Shaping a nanobody against a response regulator receiver domain

The chemical problem at this site is to cover exposed hydrophobic side chains that lie among charged ones. Burying leucine, isoleucine or methionine is generally favorable, whereas taking water away from a glutamate or lysine costs energy unless a polar partner replaces it. The target is a response regulator receiver domain-containing protein from Rhodobacterales, and the binder is a nanobody.

Target sequence: MIRLLHVEDDLDILEITLMALGISGEFEIKQCSSPEDALREVEQFGPDVLLLDLMMPGMSGDILLGKLRTIPSLATTTAIFMTARAQPHEIEALISKGAKDVIVKPFDALTLGDQVKAIFERA

Starting nanobody: QVQLVESGGGLVQAGGSLRLSCAASGRTISTFLVAWFRQAPGKEREFVAAVLVSGRTLYADSVKGRFTISRDNAKNTVFLQMNSLKPEDTAVYYCAAMSFLVSSSDEANKTYWGQGTQVTVSS

Modelled complex:
Amino acid sequence: MIRLLHVEDDLDILEITLMALGISGEFEIKQCSSPEDALREVEQFGPDVLLLDLMMPGMSGDILLGKLRTIPSLATTTAIFMTARAQPHEIEALISKGAKDVIVKPFDALTLGDQVKAIFERA
Amino acid sequence: QVQLVESGGGLVQAGGSLRLSCAASGRTISTFLVAWFRQAPGKEREFVAAVLVSGRTLYADSVKGRFTISRDNAKNTVFLQMNSLKPEDTAVYYCAAMSFLVSSSDEANKTYWGQGTQVTVSS
């Protein structure tokens, strides 16, 4: 089981993502609807993968990742941003901030689990 | 614990219609994401349609415009209206329910499946 923490403020996207990742059967999923909840919950959950929405009220996903990386157990945890913004230079900037990859919204609910697994397993 | 029972399958000629029901017992499904999947012999299980807790609906491209998913919380039942049926729609259809807003992470990782109902579309 791959332990995945998903942080997203949109309840519809949270629910669609739960379905998309749940149908693969390979993930143990914890969802937080705010960056503040994620910061409170992350150590107890112990994720293998951070799936972070980029644009959230109050704190963007890249700022959240920076804070999460200050936690020693998360220093090298696989991080993936979800974003509607897909220009190559924007994606490169997110990778330089410590993400392993970026998933562009809207995503395909039928393939999301395979996509996340492929990113996690990539050497 | 949730138990799901699918019904309404059968044999129908191409161009015909069927209405599948997914009746739940044990708990109300008003706080559940409910989805239909299908599996044809020798093929992998594929997503058909989903109804979110919000009432928003999702459809696979292959069924969009022909199938309609709906939820009746008073009957604790989800329906799949299948119109303009094609031989390619022949499969065992499964209902799945996923708890979206739960107080514990153990329930958030649990998907309940029905036993399936056979749909056969003859040419």

Numbering runs sequentially along each chain and follows no antibody scheme. All structures and binding outcomes here are computed, and none is measured.

At the start, binder Leu33 in CDR1, Leu52 and Val53 in CDR2, and Met98 and Phe100 in CDR3 cover a target helix bearing Leu14, Glu15, Leu18, Met19 and Gly22. The binder's framework adds Phe37 and Phe47, and its Arg56 forms a salt bridge with target Asp12. Each step edits the best design so far, called the template, and is compared with it.

In step 1, the prediction for p.Leu58Val with p.Asn109Ile places the pair below the template. Binder Leu58 in CDR2 grazes target Ile16 and Met19, and Asn109 in CDR3 grazes target Ile29. The variant has no reliable modelled pose. Valine shortens one side chain and isoleucine removes a polar amide from the other, but we cannot tell which matters. Both are dropped.

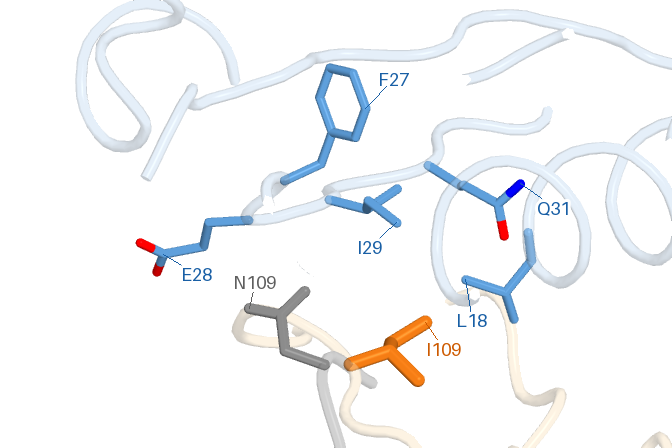
The p.Asn109Ile edit, with the old side chain gray, the new one orange, and target Leu18, Phe27, Glu28, Ile29 and Gln31 blue. Dashes in these pictures mark polar contacts in a single prediction; the description keeps to bonds found in a majority of the models.

Step 2 makes p.Leu33Ile, and predicted affinity goes up. Leucine at this CDR1 position rests on target Glu15 and Met19. Isoleucine keeps both and adds Leu18, while binder Ser103 gains a backbone hydrogen bond to target Lys30. The two side chains are isomers, so the benefit probably comes from shape, with branching nearer the backbone fitting the helix better. This variant becomes the template.

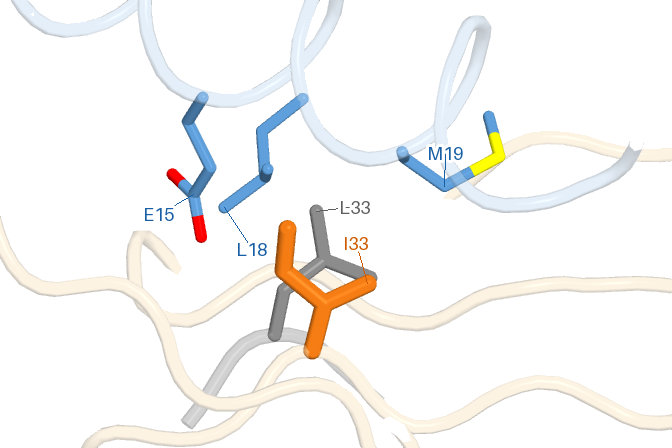
The p.Leu33Ile edit beside target Glu15, Leu18 and Met19.

Introducing p.Leu52Glu in step 3 greatly decreases predicted affinity. Binder Leu52 in CDR2 lies against target Glu15 and Met19, and with glutamate there the binder cannot be placed with confidence. A likely reason is that the edit gives up hydrophobic packing while bringing two negative charges together. Leucine stays.

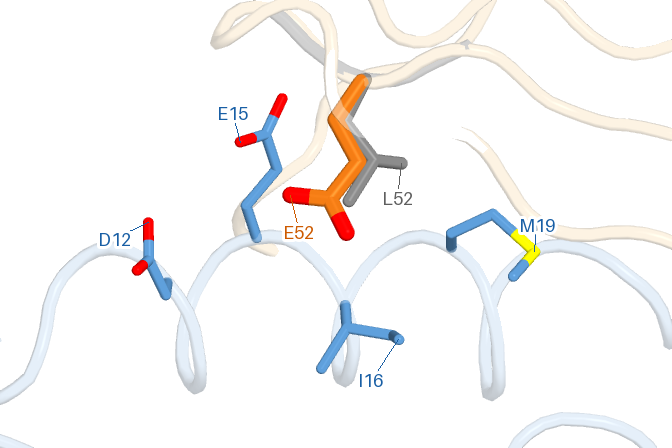
The p.Leu52Glu variant laid onto the earlier pose, with target Asp12, Glu15, Ile16 and Met19.

If we introduce p.Ile33Val in step 4, what we see is looser modelled binding. Valine still meets target Glu15 and Met19 but loses Leu18. It branches like isoleucine and is one carbon smaller, so this position seems to need reach as well as branching. Isoleucine, the only one of the three to pack against Leu18, is retained.

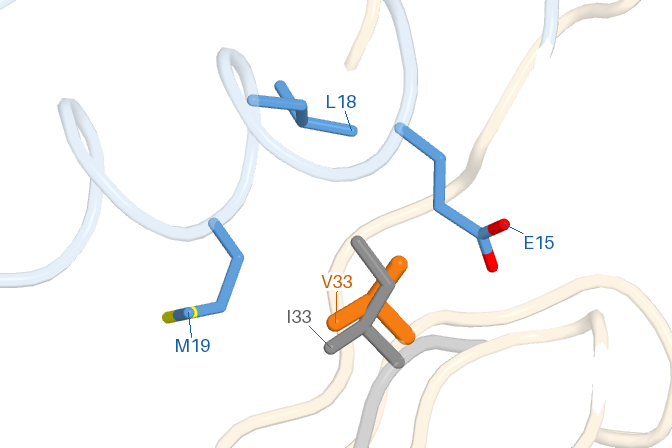
The p.Ile33Val edit beside target Glu15, Leu18 and Met19.

Step 5 brings p.Leu58Arg and p.Ser99Phe, and the binder is now predicted to bind far less readily. In the template, Leu58 rests on target Met19, and Ser99 in CDR3 skims target Leu18. No dependable pose emerges for the variant. A charge on a hydrophobic patch could be responsible, as could a bulky ring crowding CDR3. Neither edit is kept.

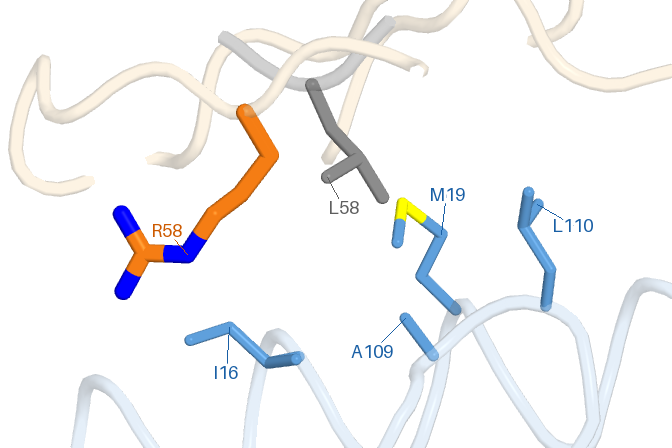
The p.Leu58Arg edit with target Ile16, Met19, Ala109 and Leu110.

When the binder undergoes p.Gly55Arg and p.Leu58Phe in step 6, its complex is expected to form far more readily. Position 55 in CDR2 has no lasting target contact before or after. Phe58 keeps leucine's contact with target Met19 and extends to Ala109 in a target loop. A ring spanning helix and loop is the more visible explanation, although the pairing leaves the credit unassigned. Both edits enter the template.

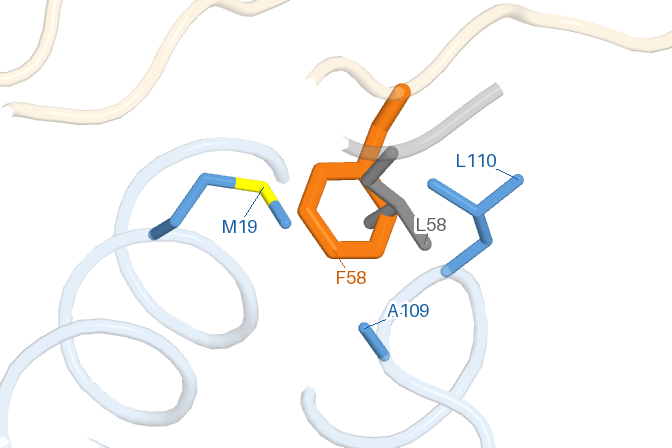
The p.Leu58Phe edit with target Met19, Ala109 and Leu110.

In step 7, the prediction for p.Ser103Gly with p.Ala108Pro, both in CDR3, places the pair level with the template. Ser103 has no persistent contact in this template, whereas glycine makes a backbone hydrogen bond to target Lys30. Proline keeps alanine's contact with target Glu28 and adds Phe45. Meanwhile binder Met98 leaves target Gly22, so gains and losses may cancel. The template stands.

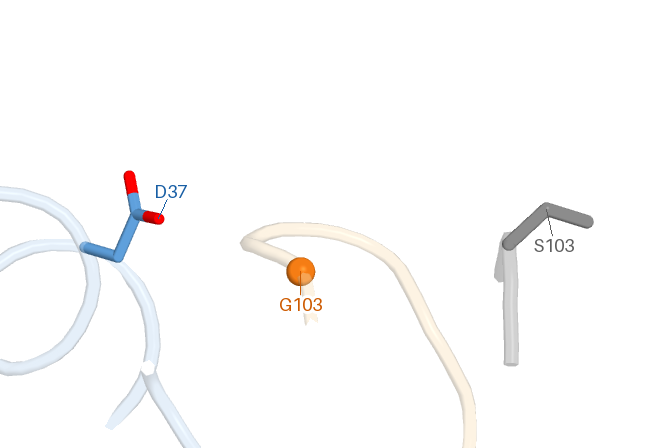
The p.Ser103Gly edit near target Asp37, with the old binder laid onto the new pose.

Step 8 makes p.Thr28Ser and p.Ser103Gly, and predicted affinity stays about flat. Binder position 28 in CDR1 has no regular partner with either side chain. Gly103 this time forms a backbone-to-backbone hydrogen bond with target Gln31. The shifting partner suggests a mobile stretch of loop. Neither edit is carried forward.

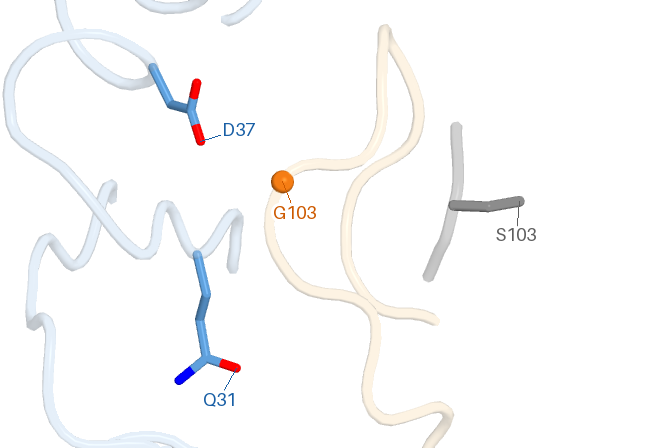
The p.Ser103Gly edit near target Gln31 and Asp37, with the old binder laid onto the new pose.

Introducing p.Phe58Trp and p.Ser104Asn in step 9 decreases predicted affinity. Tryptophan covers target Met19 and Ala109, just as phenylalanine does, while Asn104 in CDR3 loses serine's faint contact with target Lys30. The larger ring may fit less well, but these contacts do not settle the cause. Both edits are discarded.

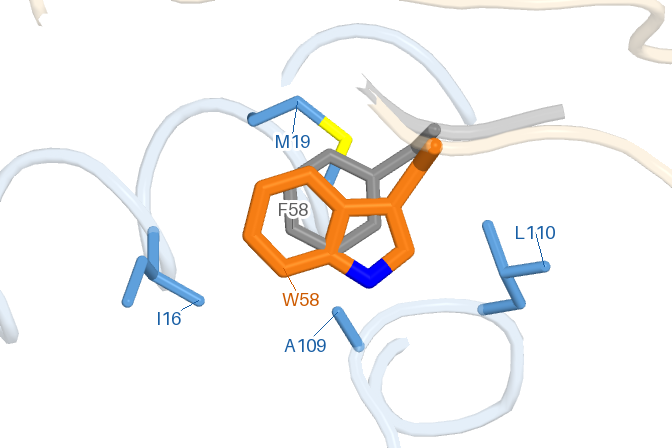
The p.Phe58Trp edit with target Ile16, Met19, Ala109 and Leu110.

If we introduce p.Ser103Gly alone in step 10, we see essentially steady modelled binding. Serine has no stable partner here, and glycine only brushes target Ser33. The hydroxyl therefore appears dispensable, but removing it earns nothing, and Ser103 remains.

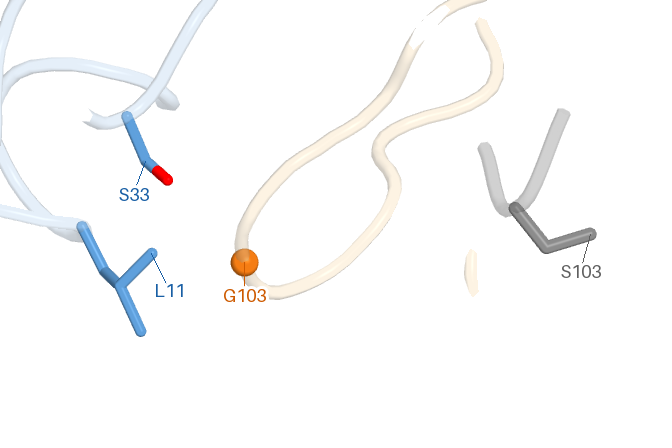
The p.Ser103Gly edit near target Leu11 and Ser33, with the old binder laid onto the new pose.

Step 11 brings p.Arg56Ile and p.Phe58Leu, and the binder is now predicted to bind less readily. Arg56 in CDR2 by now only grazes target Ile16, and isoleucine holds no contact. Leu58 keeps target Met19 but gives up Ala109. Elsewhere, binder Leu52 gains target Ile16, binder Ser54 hydrogen bonds to target Glu15, and binder Met98 loses target Gly22. The decline, with Arg55 still present, supports a role for the Phe58 ring, though the edit at 56 may contribute. The template is unchanged.

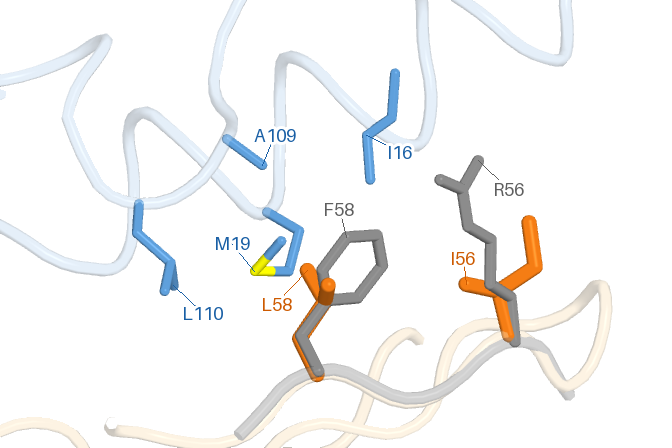
The p.Phe58Leu and p.Arg56Ile edits with target Ile16, Met19, Ala109 and Leu110.

When the binder undergoes p.Arg56Tyr and p.Asp106Asn in step 12, its complex is expected to form about as readily. Tyrosine loses arginine's marginal contact with target Ile16. In CDR3, Asp106 skims target Lys30 and Gln44, while asparagine skims Lys30 and Glu41. Neither binder charge seems important at such light contacts, and neither edit is adopted.

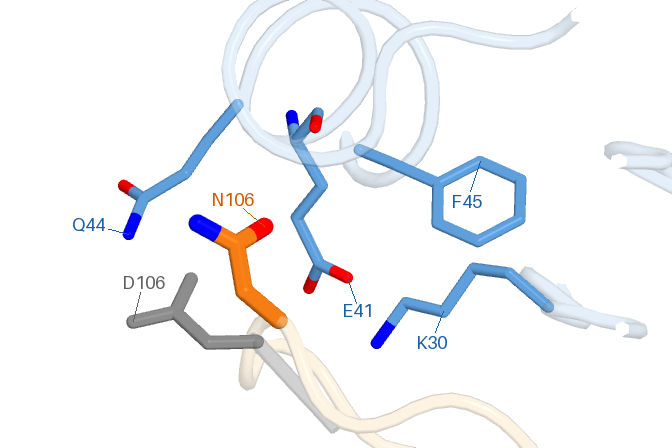
The p.Asp106Asn edit with target Lys30, Glu41, Gln44 and Phe45.

In step 13, the prediction for p.Ser99Glu with p.Ser105Gly places the pair above the template. Their own contacts do not explain this: before and after, position 99 grazes target Leu18 and position 105 makes a backbone hydrogen bond to target Lys30. Nearby, binder Asp106 now settles against target Gln44. Glycine's flexibility or the new charge may help CDR3 seat itself. Both edits join the template.

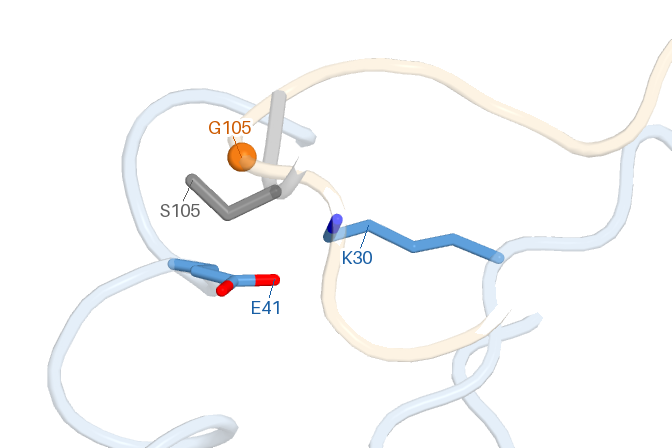
The p.Ser105Gly edit with target Lys30 and Glu41.

Step 14 makes p.Arg56Glu and p.Ala108Pro, and predicted affinity is roughly flat. Position 56 brushes target Ile16 with either charge. Pro108 again adds target Phe45 to Glu28, and binder Phe58 gains target Ile16. However, binder Ser103 loses two contacts it has in the current template, a hydrogen bond to the backbone of target Ser33 and packing against Asp37. This looks like an even trade, and the template stays.

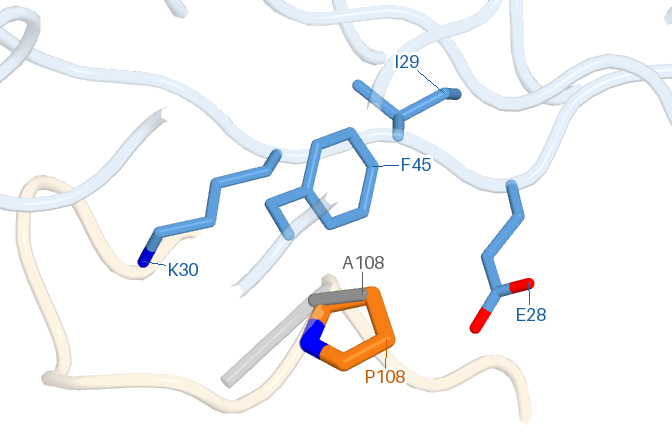
The p.Ala108Pro edit with target Glu28, Ile29, Lys30 and Phe45.

Introducing p.Arg56Glu and p.Ser103Gly in step 15 leaves predicted affinity about unchanged. Glu56, like arginine, grazes target Ile16. Ser103 hydrogen bonds to target Gln31, Ser33 and Asp37, whereas glycine keeps only a slight touch on Gln31. Exposed hydrogen bonds compete with water, which may explain why losing them costs so little. Neither edit is kept.

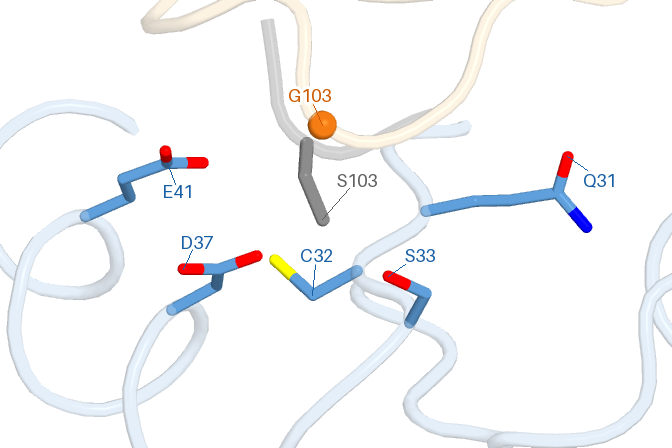
The p.Ser103Gly edit with target Gln31, Cys32, Ser33, Asp37 and Glu41.

The best design overall is the template from step 13. It carries p.Leu33Ile, p.Gly55Arg, p.Leu58Phe, p.Ser99Glu and p.Ser105Gly, has a confidently modelled interface, and is predicted to bind far better than the start.

Final nanobody: QVQLVESGGGLVQAGGSLRLSCAASGRTISTFIVAWFRQAPGKEREFVAAVLVSRRTFYADSVKGRFTISRDNAKNTVFLQMNSLKPEDTAVYYCAAMEFLVSSGDEANKTYWGQGTQVTVSS

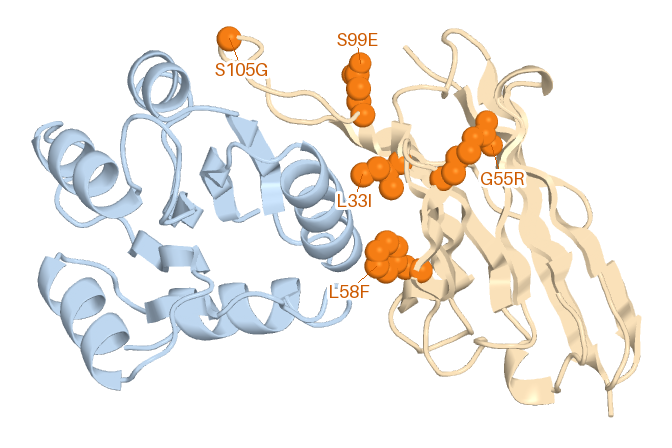
The whole final complex, with the target pale blue, the binder pale orange, and side chains that differ from the start as orange spheres.

The predictions favor a binder that lays well-fitted hydrophobic side chains over the target helix around Glu15, Leu18 and Met19. That means isoleucine at binder position 33, leucine at 52 and, on the evidence of paired edits, phenylalanine at 58 reaching target Ala109. Binder Phe37, Phe47, Val53, Met98, Phe100 and Val102 extend this surface, though no step tests them. Along the target strand, CDR3 makes backbone hydrogen bonds from Gly105 to target Lys30 and from Asn109 to target Ile29, and Gly105 is favored together with Glu99. Binder positions 56, 103 and 108 tolerate some change without predicted gain.

The predictions argue against a negative charge at 52 and the smaller valine at 33. Less certainly, they also argue against replacing the phenyl ring at 58 with a smaller, larger or charged side chain.